# Side-chain swaps in a minibinder for an ABM domain protein

The target, an ABM domain-containing protein from Solirubrobacterales: MYAVVRSYSGQGASEVFDLIEQKAKDVESLLSGVPGFVSYTAVRRDDGGVTVTVCKDKAGTDESTRRAAEFVKENASAPGNPPAITEGDAVVQFSS

The starting design, a 90-residue helical minibinder: QSEYERLLARVRREAAGGISERRIASYLREIRRLFARIPDLSTRREKGRALSILWHAADTLLKKAPPSQRAEIRELMRALFDFAAQFMSF

The two are predicted to dock like this:
């Protein structure tokens, strides 16, 4: 499995989480349609937050990145600071 | 502190106290100059940050601009957003 972690802070960061929350059903539909999609979590803080995307492989997370980028372009009104990105093999992944 | 961050701070400071049409035009020229130089930045993250800063500087000016300048500022903001969008995701 492969994971992408995006850490948001500063200018425009809270607006990213506003969009995800306001359009949560659309985001779920968008990302769950990605081949090999496993999970998505958006953790909101006062000053931004963190998103975690897990797919079967890097091709899946690359496709999720592409679909999310198109969604933001169509639905956001303002740009924000780009996130710090950490990505790699999800060596442990489970849920109940 | 980057050149982009210094610009935004100056724009916010001057806009808070009232800003002339001539000063707005001067800042718009500076924003356009910096926009043209975005390709020279080293990383995608630096490019996206700079574009966001320039957009917010232009937006700050828009809120104070007389009607005669608003269309020009909105056009610049649209161009900045379109470029910035390629660096946006979640």
């Amino acid at each position: 499995m492969y994971a992408v972690v995006r850490s948001y802070s500063g200018q425009g960061a809270s607006e990213v989480f506003d969009l995800i929350e306001q359009k949560a059903k659309d985001v779920e539909s968008l990302l769950s349609g990605v081949p090999g999609f496993v999970s998505y979590t958006a953790v909101r803080r006062d000053d931004g937050g963190v998103t975690v995307t897990v797919c079967k492989d890097k091709a899946g997370t690359d496709e999720s990145t592409r679909r999310a980028a198109e969604f933001v372009k169509e639905n956001a009104s303002a740009p924000g600071n780009p996130p710090a990105i950490t990505e790699g093999d999800a060596v442990v992944q489970f849920s109940s | 502190q980057s050149e982009y961050e210094r610009l935004l701070a100056r724009v916010r400071r001057e806009a808070a106290g009232g800003i002339s049409e001539r000063r707005i035009a001067s800042y718009l020229r500076e924003i356009r100059r910096l926009f043209a130089r975005i390709p020279d930045l080293s990383t995608r993250r630096e490019k996206g940050r700079a574009l966001s800063i320039l957009w917010h500087a232009a937006d700050t000016l828009l809120k104070k601009a007389p009607p005669s300048q608003r269309a020009e500022i909105r056009e610049l903001m649209r161009a900045l957003f379109d470029f910035a969008a390629q660096f946006m995701s979640f």

The site spans the target's helices, strands and loops, including the stretch from Ala76 to Pro83. All structures and binding changes here come from calculation, not experiment.

Each candidate carries swaps in the binder and is compared with the baseline, the best design so far, which is initially the starting design.

## p.Ala85Asn

Problem: What does asparagine do at binder position 85, in helix 4?

Solution: Predicted affinity falls sharply, and the swap is dropped. Ala85 rests against target Lys73, whereas the Asn85 candidate cannot be placed reliably on the target. A larger, polar group may be hard to accommodate here.

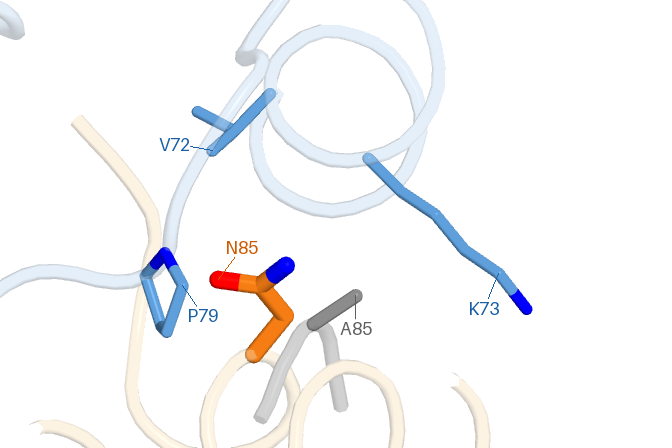
The p.Ala85Asn swap near target Val72, Lys73 and Pro79, with the old side chain gray, the new one orange and target residues blue. Each close-up shows one of several predicted models, with close polar atoms joined by dashes; the description keeps to bonds found in a majority of the models.

## p.Ser89Gln

Problem: How does glutamine fare at position 89, in the binder's terminal loop?

Solution: It is predicted to diminish binding, so serine stays. Ser89 hydrogen-bonds to the backbone of target Thr65 and touches Ala69. Gln89 keeps the main-chain bond to target Tyr8, but now hydrogen-bonds to Arg6 and lies against Arg6 and Thr65. The longer reach apparently does not repay the lost contacts.

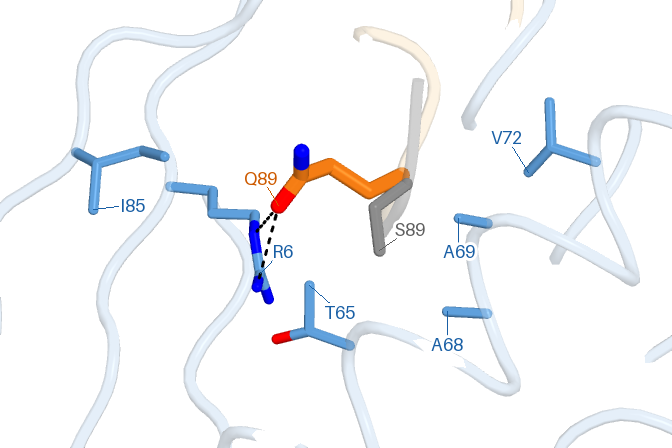
The p.Ser89Gln swap beside target Arg6, Thr65 and Ala69.

## p.Phe90Tyr

Problem: What follows from adding a hydroxyl to the binder's C-terminal ring?

Solution: The calculation strongly disfavors it, and the baseline stands. Phe90 nestles among target Ile20, Val27, Tyr40, Ala68, Phe71 and Val72, while its backbone hydrogen-bonds to Tyr40 and Thr51. Tyr90 yields no dependable complex, perhaps because this largely nonpolar pocket lacks room or a partner for the hydroxyl.

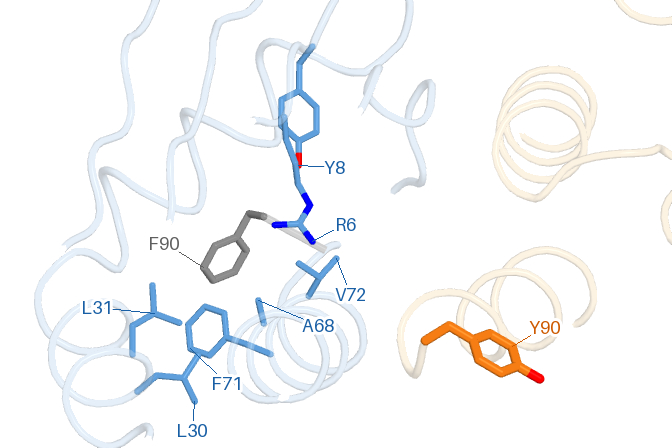
The p.Phe90Tyr swap, overlaid on the earlier pose, near target Leu30, Leu31 and Phe71.

## p.Phe81Val

Problem: How does valine compare with phenylalanine at position 81, in helix 4?

Solution: It is computed to be highly unfavorable and is discarded. Phe81 covers the target loop from Ala76 to Pro79; with Val81, the binding mode is uncertain. Valine is nonpolar too, but probably too short to span this surface.

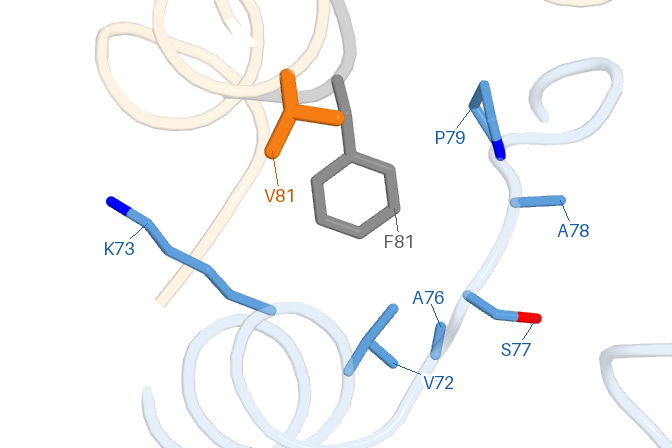
The p.Phe81Val swap, overlaid on the earlier pose, beside target Ala76 to Pro79.

## p.Gly48Phe + p.Phe81Tyr

Problem: What happens with phenylalanine at position 48, in helix 3, and tyrosine at 81?

Solution: Predicted affinity drops steeply, and neither swap is kept. In the baseline, Gly48 grazes target Gly80 and Pro82, and Phe81 lies along the same loop. The candidate finds no convincing placement. Crowding at 48 or the hydroxyl at 81 could be responsible, but the pairing hides which.

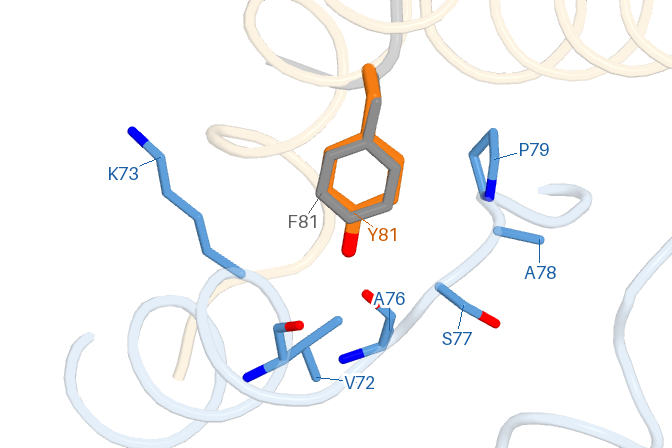
The p.Phe81Tyr swap, overlaid on the earlier pose, near target Lys73 and Ala76 to Pro79.

## p.Phe81His

Problem: What does histidine do at binder position 81?

Solution: It is predicted to be very harmful, so phenylalanine remains. No trustworthy complex emerges to replace the packing of Phe81 on target Ala76 to Pro79. Histidine is aromatic but smaller and more polar. Taken with the valine result, this suggests the loop prefers a broad, nonpolar face.

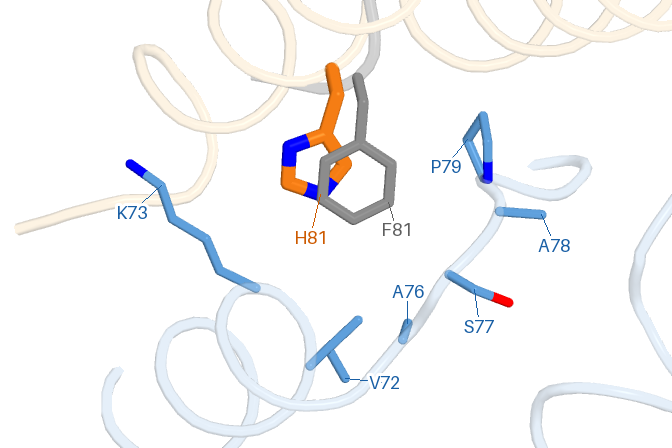
The p.Phe81His swap, overlaid on the earlier pose, beside target Ala76 to Pro79.

## p.Met88Val

Problem: How does valine fare at position 88, in the terminal loop?

Solution: The swap is predicted to diminish binding greatly and is set aside. Met88 presses on target Val72 and Pro79, whereas Val88 only brushes Val72 and other nearby residues. Binder Ser89 gains a hydrogen bond to the backbone of target Ala69, but binder Arg12 loses its bond to target Gln11. Methionine's length probably fills space that valine cannot reach.

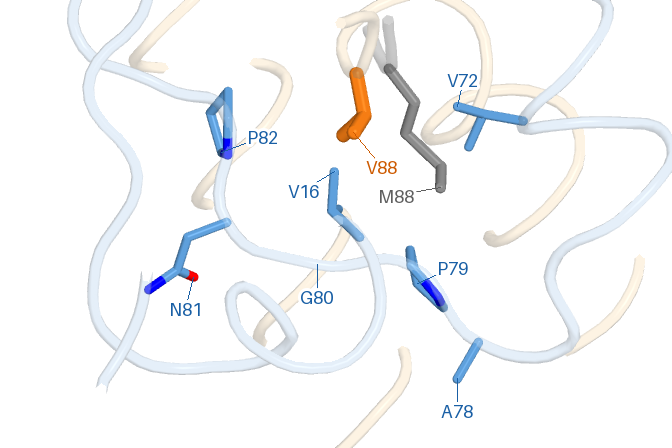
The p.Met88Val swap among target Val16, Val72 and Ala78 to Pro82.

## p.Arg49Ala + p.Phe90Met

Problem: What comes of alanine at position 49, in helix 3, with methionine at 90?

Solution: The pair is predicted to be essentially harmless, but with no clear gain the baseline stays. Either residue at 49 only skims target Asn81 and Pro82. Met90 retains the pocket packing except on target Tyr40, and its backbone bonds to Tyr8 and Thr51. Binder Ser89 trades target Thr65 and Ala69 for a hydrogen bond to Arg6. Flexible, nonpolar methionine may mold itself to the pocket, although neither swap is tested alone.

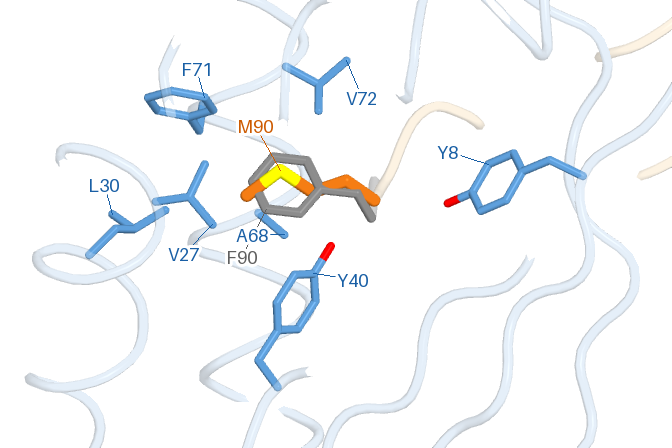
The p.Phe90Met swap among target Tyr8, Val27, Tyr40 and Phe71.

## p.Ala84Gly

Problem: What is the effect of glycine at binder position 84, in helix 4?

Solution: Predicted affinity falls a long way, so alanine is retained. The Ala84 methyl sits against target Pro79, while Gly84 makes no lasting contact. Binder Ser52 also loses its packing on target Pro79 and Gly80. Glycine may both leave a gap and loosen the helix.

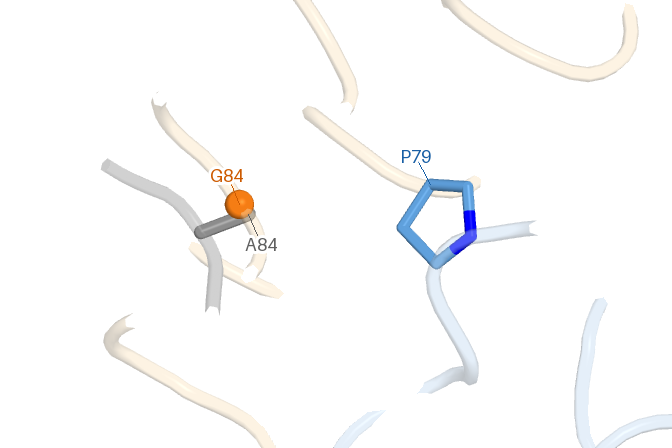
The p.Ala84Gly swap next to target Pro79.

## p.Phe90Trp

Problem: How does tryptophan perform at the binder's C-terminus?

Solution: It is strongly disfavored by the calculation and is not adopted. Trp90 keeps the backbone bonds of Phe90 and reaches target Val16 and Leu30, but stops packing on Tyr40. Binder Arg49 picks up target Pro82, while binder Ser52 slips off target Pro79. The contacts alone do not explain so large a drop; the bulkier ring may strain the fit.

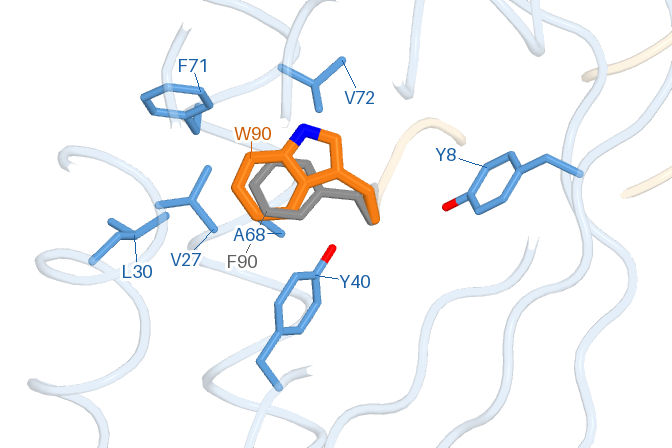
The p.Phe90Trp swap among target Val27, Leu30, Tyr40 and Phe71.

## p.His56Trp

Problem: How does tryptophan perform at position 56, in helix 3?

Solution: Predicted affinity rises, and this candidate becomes the baseline. His56 touches and hydrogen-bonds to target Gln11. Trp56 gives up that bond but spreads across target Gln11, Gly12, Glu15 and Ala78, and hydrogen-bonds to the Pro79 backbone. The indole, with its wide face and NH donor, seems well suited to bridging these two stretches of the target.

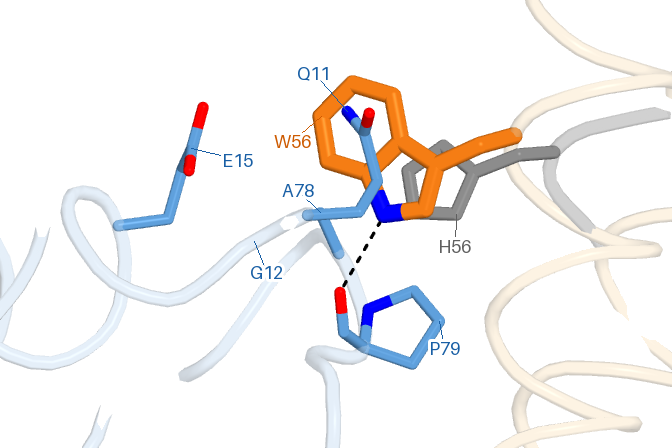
The p.His56Trp swap among target Gln11, Gly12, Glu15, Ala78 and Pro79.

## p.Ser52Asn + p.Ile53Ala

Problem: What do asparagine at 52 and alanine at 53 do together in helix 3?

Solution: They are predicted to boost binding, and both join Trp56 in the baseline. Like serine, Asn52 lies against target Pro79 and Gly80, but it also hydrogen-bonds to the backbones of Gln11 and Gly80, and touches and bonds to Asn81. Neither residue at 53 steadily meets the target, and binder Arg45 leaves target Ala84. An amide both donates and accepts hydrogen bonds, which plausibly suits exposed loop backbone, but the gain cannot be assigned to either swap alone.

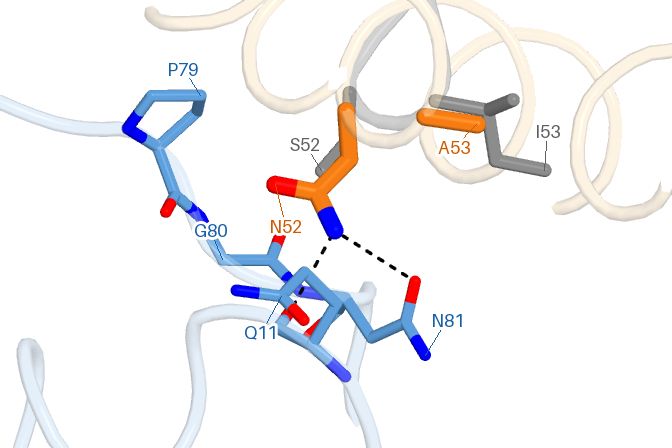
The p.Ser52Asn + p.Ile53Ala swaps near target Gln11 and Pro79 to Asn81.

## p.Phe87Tyr

Problem: What follows from adding a hydroxyl at position 87, in helix 4?

Solution: Predicted affinity hardly moves, and the baseline is unchanged. Neither ring holds a steady contact with the target, which probably explains the tolerance. Binder Phe81 loses touch with target Ser77, at little apparent cost.

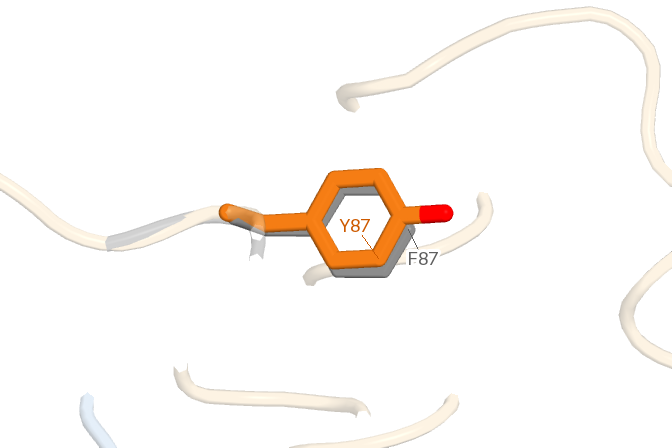
The p.Phe87Tyr swap, with no target residue close enough to draw.

## p.Gly48Asn + p.Ser89Ala

Problem: How does the binder fare with asparagine at 48 and alanine at 89?

Solution: The combination is computed to be very unfavorable and is dropped. In the baseline, Gly48 grazes target Pro82 and Ser89 bonds to the backbone of target Thr65; the candidate has no reliable bound arrangement. Added bulk at 48, the missing hydroxyl at 89, or both may be to blame.

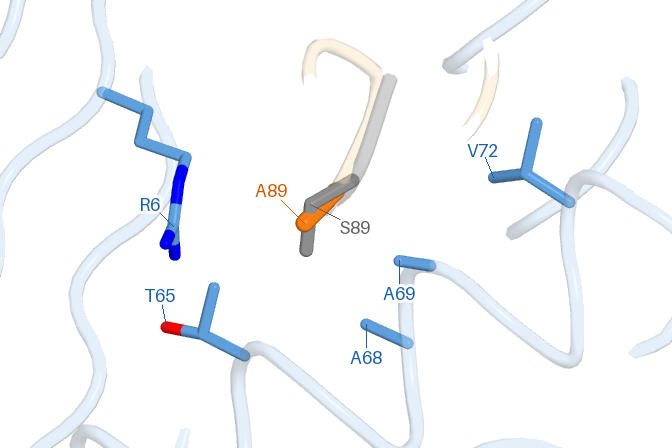
The p.Ser89Ala swap near target Arg6, Thr65 and Ala69.

## p.Trp55Phe + p.Phe90Leu

Problem: What results from phenylalanine at 55, in helix 3, with leucine at 90?

Solution: The pair is predicted to be severely harmful, so neither swap is kept. Phe55 touches target Ala78 and Pro79, as Trp55 does. Leu90 loses target Tyr40 and bonds through its backbone to Tyr8 and Thr51, while binder Ser89 turns from target Thr65 and Ala69 to Arg6. The Met90 candidate shows much the same shifts without a penalty, so these contacts do not explain the drop. The smaller ring at 55 or leucine's branched shape may matter.

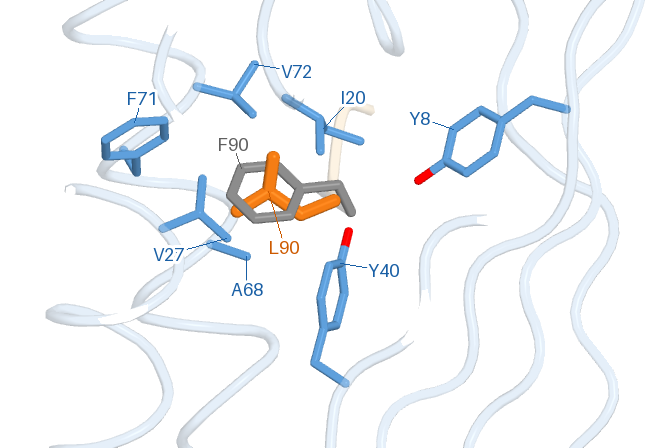
The p.Phe90Leu swap among target Tyr8, Ile20, Val27, Tyr40 and Phe71.

## p.Leu51Ala

Problem: What is the effect of alanine at position 51, in helix 3?

Solution: The calculation favors it, and Ala51 enters the baseline. Neither side chain steadily touches the target, so the effect appears indirect. Binder Phe87 gains target Pro82, binder Met88 gains target Gly80, and binder Arg49 moves from target Pro82 to Asn81. Binder Phe81 and Ala85 lose target Ser77 and Lys73, respectively. Trimming the leucine may let the helices settle differently around the target loop.

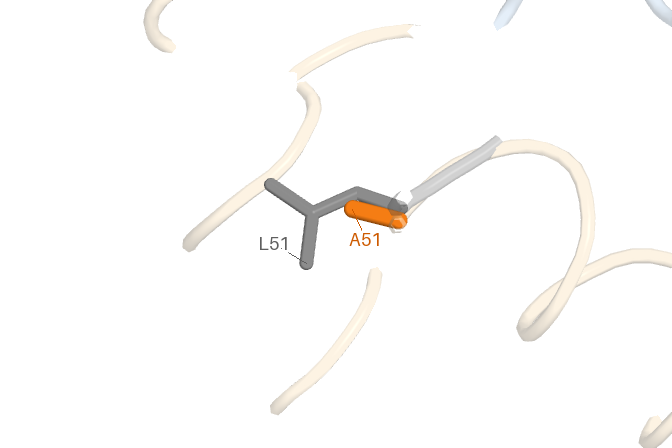
The p.Leu51Ala swap, with no target residue close enough to draw.

## p.Trp56Asn

Problem: How does asparagine compare with tryptophan at binder position 56?

Solution: Predicted affinity falls, so Trp56 stays. Asn56 only brushes target Gln11, giving up the indole's broad packing and its bond to the Pro79 backbone. Binder Leu8 and Arg12 also lose target Gln11, although binder Asn52 gains a bond to it. As with histidine, a smaller side chain seems unable to bridge the site.

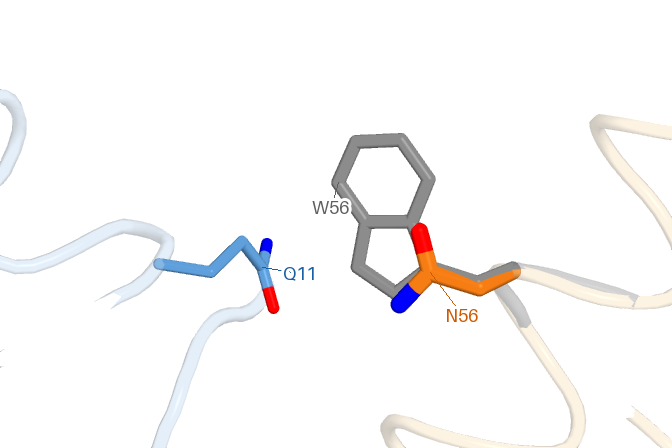
The p.Trp56Asn swap beside target Gln11, with the old binder overlaid on the new pose.

## The best design

The best candidate overall carries p.Leu51Ala + p.Ser52Asn + p.Ile53Ala + p.His56Trp. Its interface is modelled with confidence, and the calculation favors it by a wide margin over the starting design.

Final sequence: QSEYERLLARVRREAAGGISERRIASYLREIRRLFARIPDLSTRREKGRAANALWWAADTLLKKAPPSQRAEIRELMRALFDFAAQFMSF

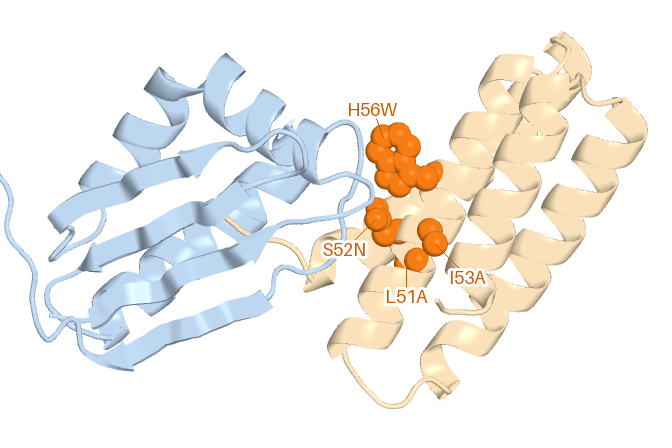
The whole final complex, with the target pale blue, the binder pale orange and side chains that differ from the start as orange spheres.

## What this target wants from a binder

The predictions favor a nonpolar side chain at binder position 90, in the pocket around target Ile20, Val27 and Phe71. Phenylalanine suits it and methionine appears tolerated, while tyrosine and tryptophan are disfavored. Alongside, they prefer long, nonpolar Met88 to valine and compact Ser89 to glutamine.

Around target Pro79, the calculations favor binder Phe81's broad ring, Ala84's methyl and Trp56's indole, which also reaches target Gln11 to Glu15. Smaller replacements at these positions are predicted to weaken binding, as is asparagine at nearby binder position 85. Binder Asn52, favored together with Ala53, supplies hydrogen bonds to the target's loops, and Ala51 is preferred despite making no steady contact.

Enlarging binder Gly48, or introducing Phe55, Tyr81, Ala89 or Leu90, calls for caution: each appears only in a pair predicted to bind much more weakly, so its own effect is unknown.